# Recognizing a surface of helices and loops on an RCK domain

A binder for this site has to solve two chemical problems at once. Helices of the target display nonpolar side chains, which call for a close fit, while the adjoining loops offer backbone groups and polar side chains, which give up their water at a cost unless a partner replaces it. The target is an RCK N-terminal domain-containing protein from Paenibacillus, or possibly one domain of it. All structures and outcomes here are computed predictions, plausible but untested.

Target sequence: MNKERIAVVGSSEACINFIRQLLYRKLPFTVLTNNKQEAKRLHAIGASSIIQIQTGAAKIAIPEFAVQDVYIFESSLALSCRYLQICRQWTSGNIYIITHKWNPRAIYKGLGADHVIYTQAEEVGFLLADREPGE

Starting binder, 85 residues: SNEEFIEIIRELRSELEGGGMSSDQELQIVLQIIRVLIRLAMNENPKLRSRLEKVHAKLEEVERNPEPTAEAVISILRPLMEVLQ

In silico complex, binder last:
Amino acid sequence: MNKERIAVVGSSEACINFIRQLLYRKLPFTVLTNNKQEAKRLHAIGASSIIQIQTGAAKIAIPEFAVQDVYIFESSLALSCRYLQICRQWTSGNIYIITHKWNPRAIYKGLGADHVIYTQAEEVGFLLADREPGE
Amino acid sequence: SNEEFIEIIRELRSELEGGGMSSDQELQIVLQIIRVLIRLAMNENPKLRSRLEKVHAKLEEVERNPEPTAEAVISILRPLMEVLQ
Repeated sequence: MNKERIAVVGSSEACINFIRQLLYRKLPFTVLTNNKQEAKRLHAIGASSIIQIQTGAAKIAIPEFAVQDVYIFESSLALSCRYLQICRQWTSGNIYIITHKWNPRAIYKGLGADHVIYTQAEEVGFLLADREPGE
Repeated sequence: SNEEFIEIIRELRSELEGGGMSSDQELQIVLQIIRVLIRLAMNENPKLRSRLEKVHAKLEEVERNPEPTAEAVISILRPLMEVLQ
């Protein structure tokens, strides 16, 4: 029995809408954040599983649950790459970078992202189109 | 394109100068980004390969320090941008 969870990084409107889709579809997920203010906002929109990551720390604890796919909603190039580095160690699943900018795509791929999705849209339900409900 | 590489370099410099990337681990990820960037630049600019190899050697020198400074990382970005302009 797998206790697999989707990992989500970000606090943009696109990310919040993605989280709402996960809640609606009842897909298990955890949100990663590096600050308490962001964590409070994410909790207020309904995310009950939040892990605060100290992105500057040398050792990052491995989660007690299996990490399935990871969705990183880009904030800055360096910080998003740090999350990519951390999550790559946690999962063999797909890591997606959702970005508004085309030019860093090759950087994310070079550092281990499986997919880099360029979109200006805040509605991102399409990211889950291939998933079976309740999985 | 070289213009896209220059834009990435400017973003990295801005993050470093703003103090947001100050821990050893955060600076190490920036060095890895620069390594990928140099490789991409070499692939798109075969005539610049010799000059880019000199920048790569400087990157390797900085990478040998387990506790790089933001200033050391910025010192790689300057010649990289000069080669690409």

Helix 1 of the binder runs past the target's S76, L77, K101 and N103. A connecting loop lies by the target's G56 and A78, and helix 2 crosses the target's helical face, from C81 and Q85 to A106 and L111. Each step alters the working design, the best binder found up to that point.

## Helix 2 and its approach

If S23D and V36Y are tested together, the binder should come out behind the working design. In the connecting loop, S23 hydrogen-bonds to the backbone of the target's G56; aspartate stays close but loses the bond. On helix 2, V36 fits against the target's I107, G110 and L111, whereas tyrosine keeps only G110. Either loss could be responsible.

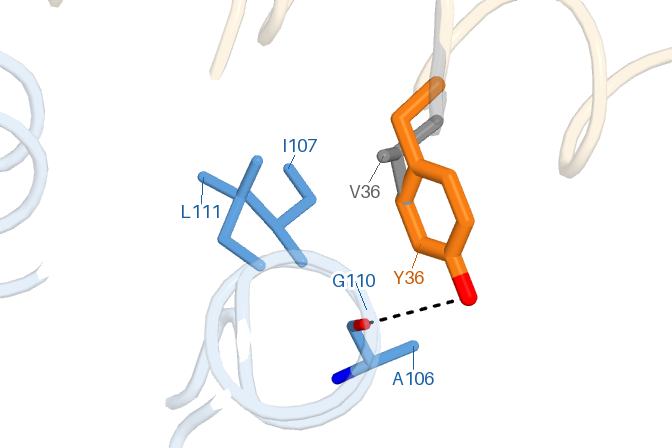
V36Y beside the target's A106, I107, G110 and L111, with the old side chain gray, the new one orange and target residues blue. The close-ups each come from a single predicted structure, whose polar contacts are dashed; only those that persist from model to model count as bonds in the text.

When it comes to I29F, predicted binding gets much worse. I29, on helix 2, rests against the target's C81, R82 and Q85. Phenylalanine keeps these and reaches L111, but the binder's I33 loses the target's L77 and I107. The ring probably props the helix away from its seat.

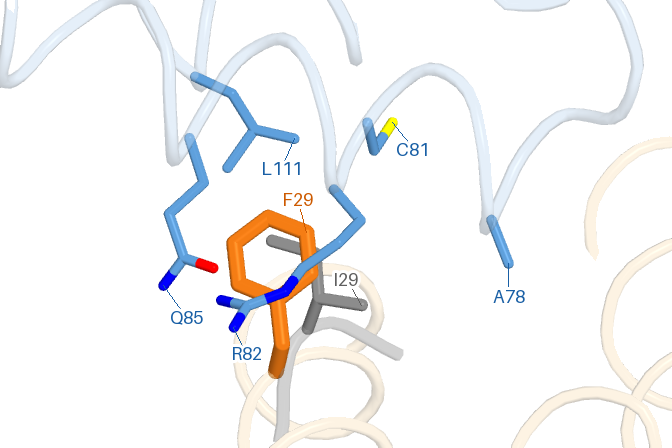
I29F with the target's C81, R82, Q85 and L111.

With L40F, computed binding comes out weaker than for the working design. At this far end of the helix 2 contact strip, both side chains touch the target's A106, so the larger ring gains no partner. The binder's distant E15 also loses its hydrogen bond to the target's S76, which may reflect a small shift of the whole binder.

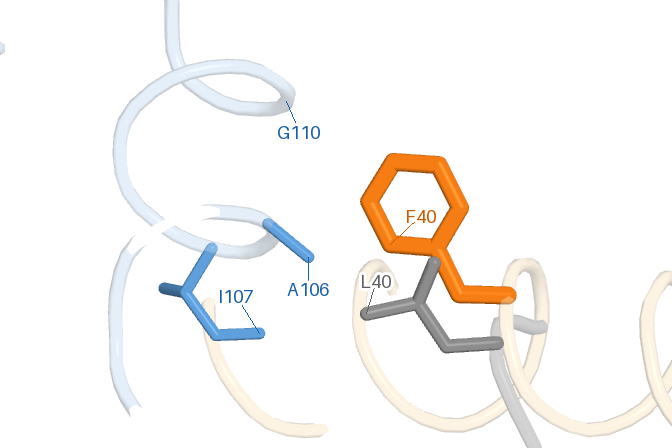
L40F near the target's A106, I107 and G110.

## The two helices and the connecting loop

E4Q and E11K, both on helix 1, are evaluated next, and the result is predicted to be a far looser binder. E11 forms a salt bridge with the target's K101 and a hydrogen bond to the backbone of L77. Lysine gives up both and brings a positive charge near K101, while Q4 gains a hydrogen bond to the target's N103. The charge reversal is a plausible contributor, but this pair cannot show that it accounts for the loss.

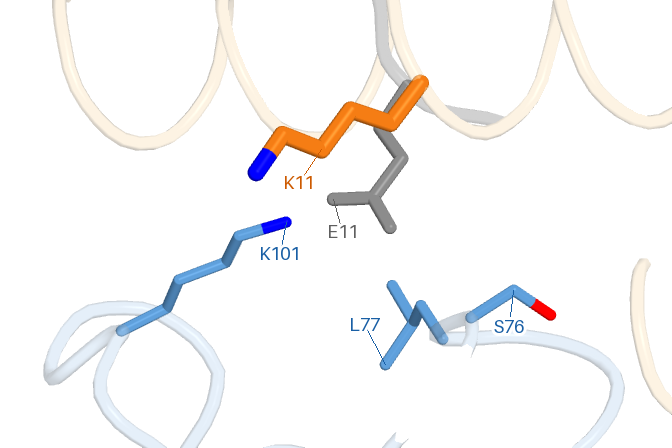
E11K with the target's S76, L77 and K101.

In the modelled complex, L37Q is a strongly affinity-reducing change. L37, on helix 2, lies against the target's I107; with glutamine there, the binder can no longer be placed reliably. A polar amide is a poor partner for isoleucine and may also unsettle the binder's own packing.

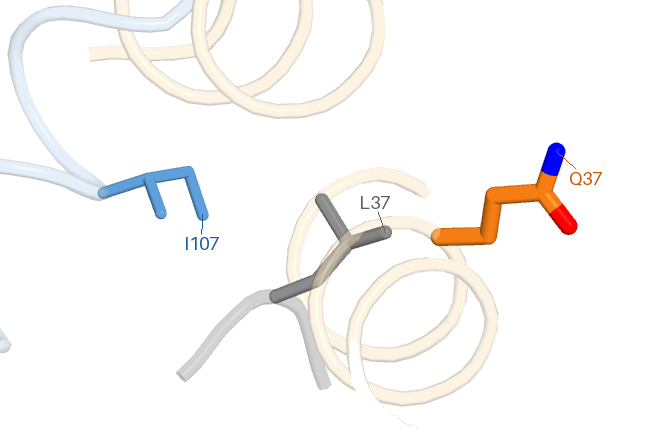
L37Q, laid onto the earlier design's pose, beside the target's I107.

The model suggests that M21A with Q25N leaves affinity lower than before. The loop residue M21 covers the target's A78, which alanine only grazes. At the start of helix 2, N25 keeps glutamine's contact with the target's A58 and bonds to the G56 backbone. However, the binder's S23 loses its hold on G56, and E15 its bond to the target's S76. The new bond seems merely to replace an old one.

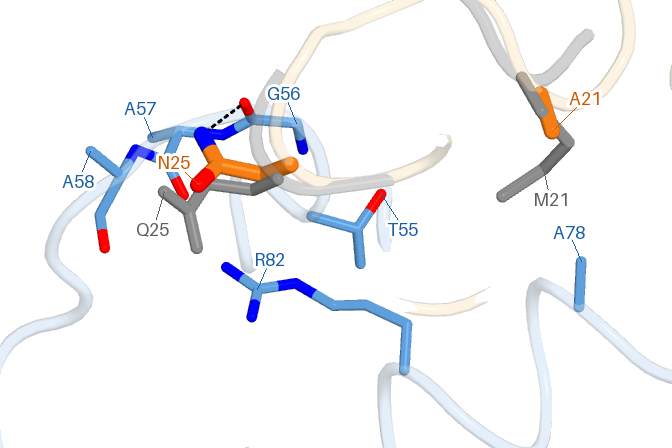
Q25N and M21A with the target's G56, A58 and A78.

If E11H and L12M are tried on helix 1, the variant should fall behind the working design. Histidine touches the target's L77 and W102 but makes neither the salt bridge nor the backbone bond. Methionine, like leucine, meets L77. The binder's E4 and I8 leave the target's N103 for nearby residues, and E15 loses its bond to S76, so the helix appears to settle less favorably.

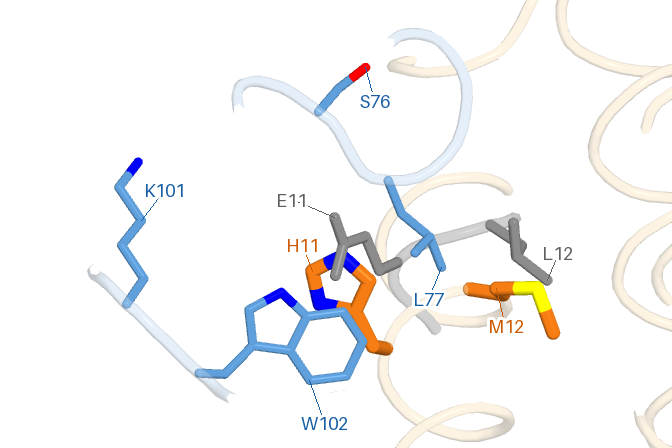
E11H and L12M with the target's S76, L77, K101 and W102.

As for E11D with L12I, predicted binding gets worse. Aspartate retains the salt bridge to the target's K101 but loses the bond to the L77 backbone, presumably because it is shorter. Isoleucine still touches L77, though its branching suits a helix less well than leucine's. Keeping the charge and the nonpolar character is not enough in this pair.

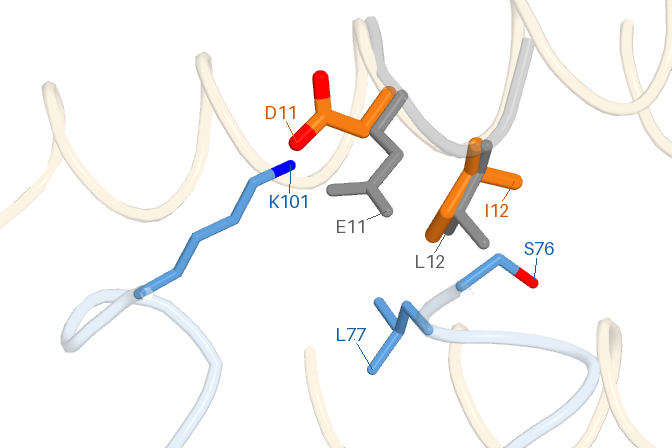
E11D and L12I with the target's S76, L77 and K101.

With M21F, modelled binding comes out much weaker. Phenylalanine meets the target's A78 just as methionine does, and the binder's I29 loses contact with the target's R82. A rigid ring may fit this corner less easily than a flexible chain, although the contacts hardly explain so large a drop.

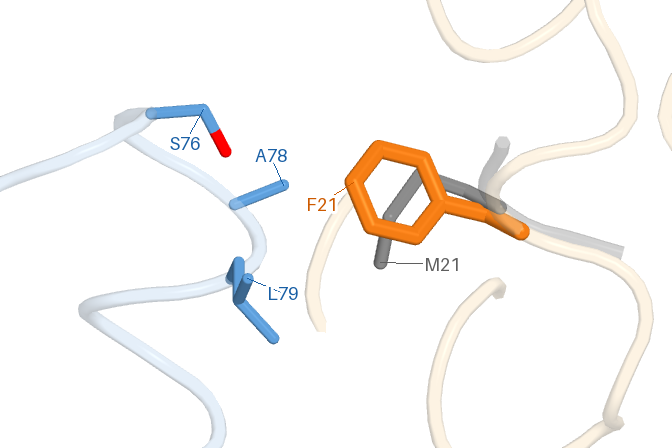
M21F with the target's S76, A78 and L79.

## Around the target's Q85 and N103

I29T is evaluated next, and the result is predicted to be a tighter binder. Threonine preserves the contacts with the target's C81, R82 and Q85 and adds a hydrogen bond to Q85, although the binder's S23 loses its bond to G56. Set beside the phenylalanine result, this suggests a spot suited to a compact side chain whose hydroxyl can engage the neighboring amide. I29T joins the working design.

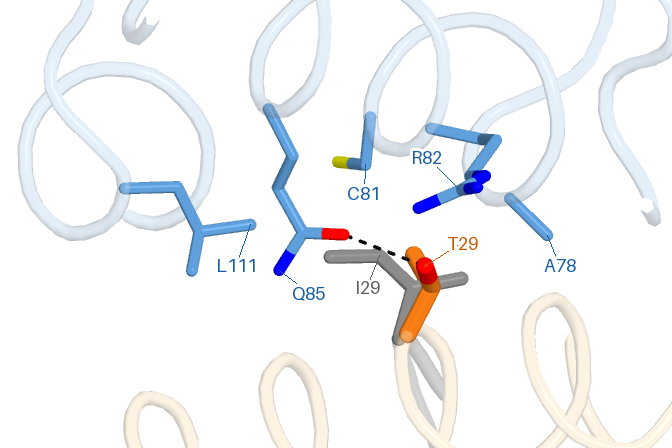
I29T with the target's C81, R82 and Q85.

In the modelled complex, E7H with I8Y is an affinity-reducing change. On helix 1, E7 hydrogen-bonds to the target's N103, while histidine finds no lasting partner. Tyrosine extends the N103 contact of I8 to L77 and P104. The binder's S23 regains its bond, but V36 loses the target's G110 and L111, so extra bulk on one helix may be lifting the other.

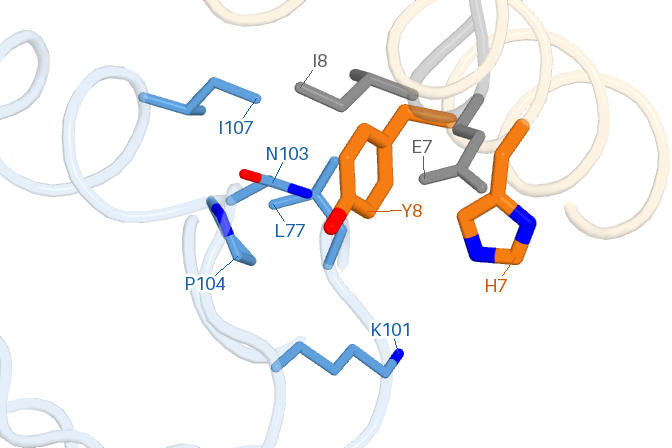
I8Y and E7H with the target's L77, N103 and P104.

The model suggests that E4S with E26Q leaves affinity about where it was. Serine stays against the target's N103 and adds a hydrogen bond to it. On helix 2, glutamine loses the bond from E26 to the target's T55 and only brushes G56, while the binder's E15 gains bonds to the backbone of the target's L77 and A78. Gains and losses may cancel, and neither edit is kept.

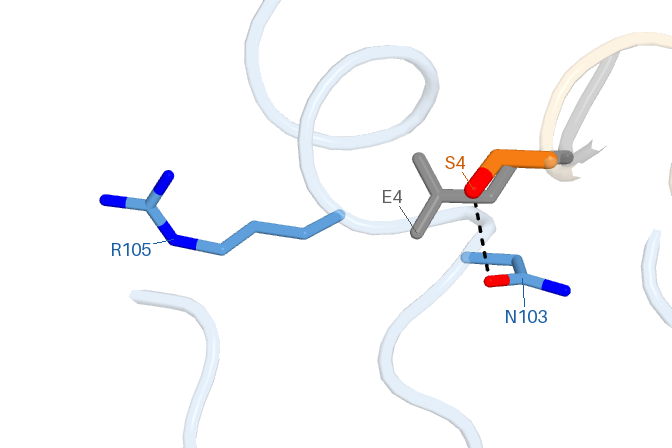
E4S beside the target's N103 and R105.

If Q32A and L40H are tested on helix 2, the variant should come out ahead of the working design. Alanine gives up the hydrogen bond from Q32 to the target's Q85 and makes only faint contact with Q85 and L111. Histidine retains the contact with the target's A106, and the binder's S23 recovers its bond to G56. Alanine favors helices, and histidine may suit an interface edge better than the nonpolar phenylalanine, but the contacts give no clear cause and neither edit can be credited alone. Both are carried forward.

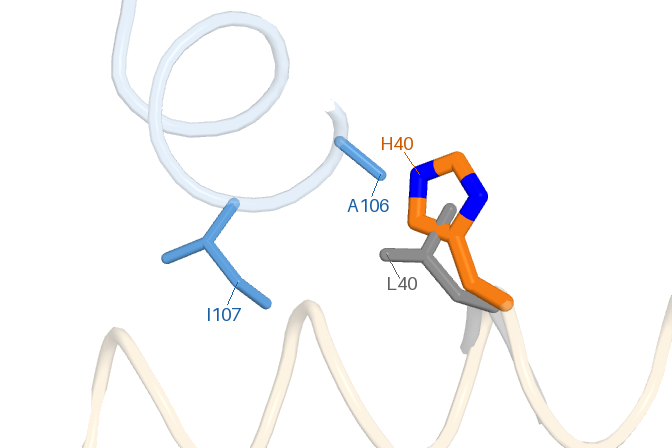
L40H beside the target's A106 and I107.

## Helix 1 and the binder's loops

When it comes to L12M alone, predicted binding gets worse. Leucine rests against the target's L77, whereas methionine now fails to hold that contact. The binder's E11 and E15 also lose their hydrogen bonds to the target's L77 and S76. Leucine seems to help seat the polar groups around it, which agrees with the earlier methionine variant, where those bonds also disappear.

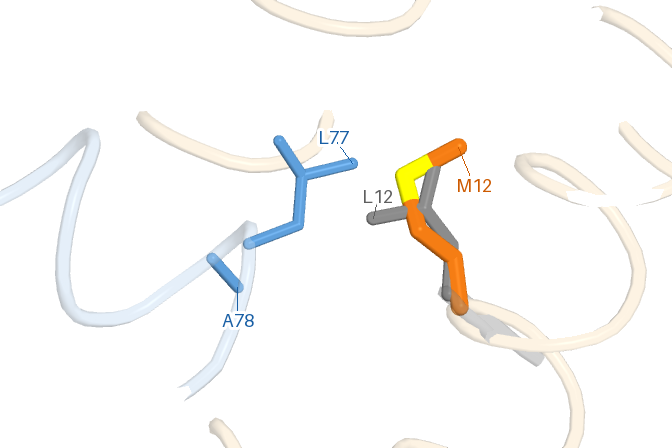
L12M with the target's L77 and A78.

With E4D and E11R, computed binding comes out about equal to that of the working design, which stays unchanged. D4 keeps the contact with the target's N103. Arginine loses the salt bridge and backbone bond of E11 and lies against the target's K101 despite their like charges. The contacts do not explain why this is tolerated when the lysine variant is not; the accompanying edit and the working design both differ. The salt bridge therefore appears dispensable in some settings.

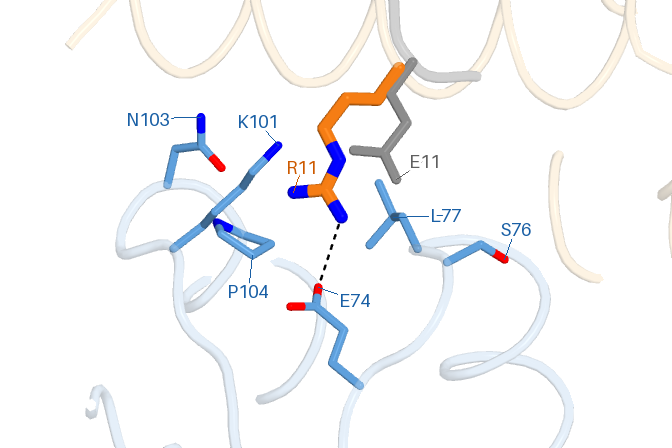
E11R with the target's S76, L77, K101 and N103.

P68V is evaluated next, and the result is predicted to bind about as tightly as the working design. This binder loop position has no persistent contact with the target as either proline or valine, which probably explains the indifference. Proline stays.

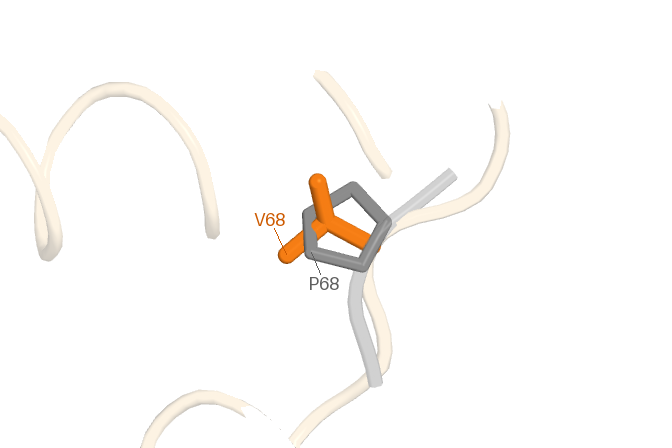
P68V, with no target residue near enough to be drawn.

In the modelled complex, E4D with G20I is an affinity-neutral change and is not adopted. The shorter acid still touches the target's N103, and position 20, in the connecting loop, stays clear of the target with either residue. Both positions seem to have some latitude.

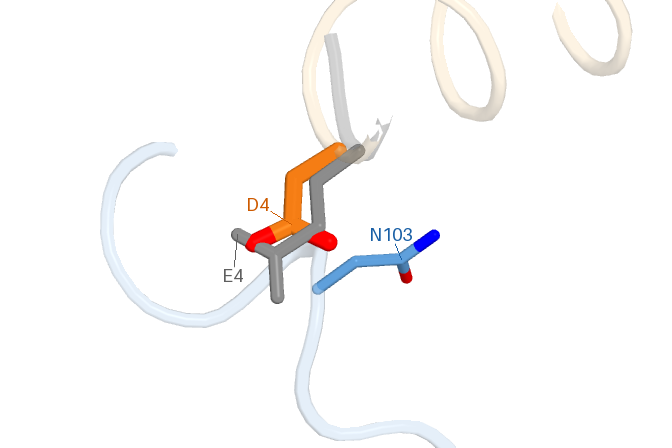
E4D beside the target's N103.

## The target's S76 and G110

The model suggests that E11V with E15M leaves affinity far lower than before. Valine makes no sustained contact, abandoning the target's K101 and L77 backbone. Methionine trades the hydrogen bond from E15 to the target's S76 for contact with A78. On helix 2, E26 and I33 also lose the target's T55 and A78, respectively. Two nonpolar replacements probably leave this polar patch without suitable partners.

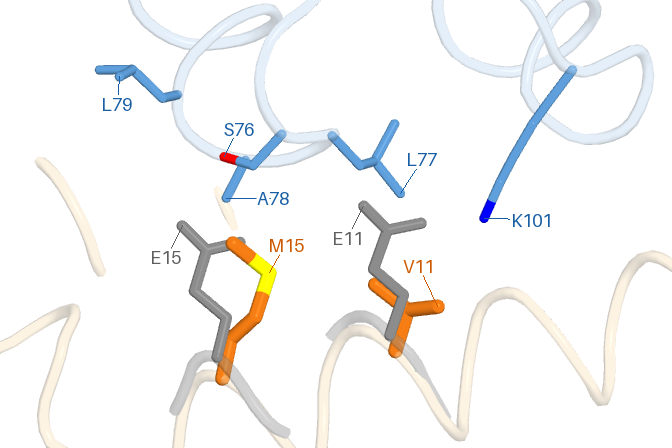
E15M and E11V with the target's S76, L77, A78 and K101.

If V36W is tested, it should come out far behind the working design. Tryptophan touches the target's G110 and L111 but loses I107, as tyrosine does, and the binder's I8 meets I107 instead. Glycine lacks a side chain and lets a facing helix come close, so a large ring here probably forces the partners to rearrange.

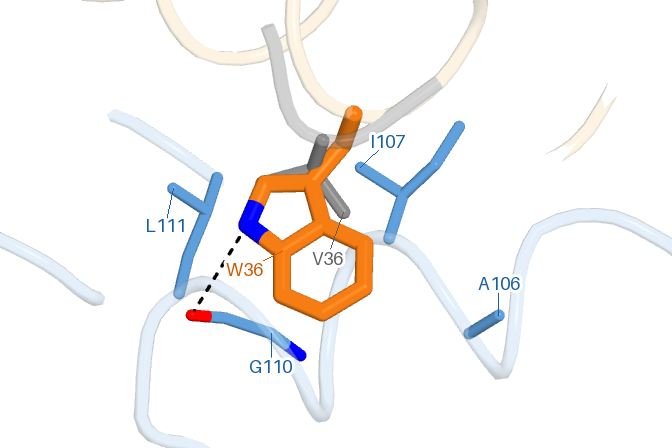
V36W with the target's I107, G110 and L111.

## The assembled interface

The best design overall carries I29T, Q32A and L40H. It is predicted to bind far better than the starting binder, and its interface is modelled with confidence.

Final binder: SNEEFIEIIRELRSELEGGGMSSDQELQTVLAIIRVLIRHAMNENPKLRSRLEKVHAKLEEVERNPEPTAEAVISILRPLMEVLQ

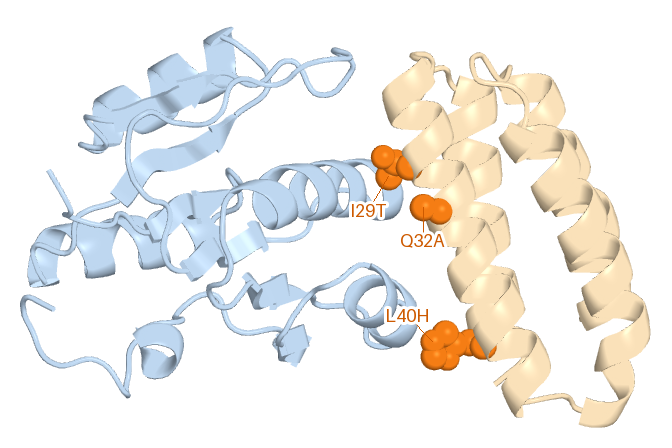
The final complex, with the target pale blue, the binder pale orange and the side chains that differ from the start as orange spheres.

The predictions favor a close aliphatic fit along helix 2: I33 against the target's L77, A78, C81 and I107, a small V36 over G110, and L37 against I107. Beside this strip they favor a compact hydrogen-bonding T29 facing the target's Q85, with A32 and H40 supported only as a pair.

On helix 1, the predictions favor L12 against the target's L77, flanked by E11 and E15 as partners for the target's K101, L77 backbone and S76, although arginine at 11 is tolerated alongside D4. In the connecting loop, they favor a flexible M21 over the target's A78 and retain S23 by G56. Binder positions 4, 20 and 68 appear permissive.

The changes to avoid, on these predictions, are large aromatic rings at binder positions 21, 29 and 36, phenylalanine at 40, methionine at 12, a polar amide at 37, and nonpolar replacement of E11 and E15 together.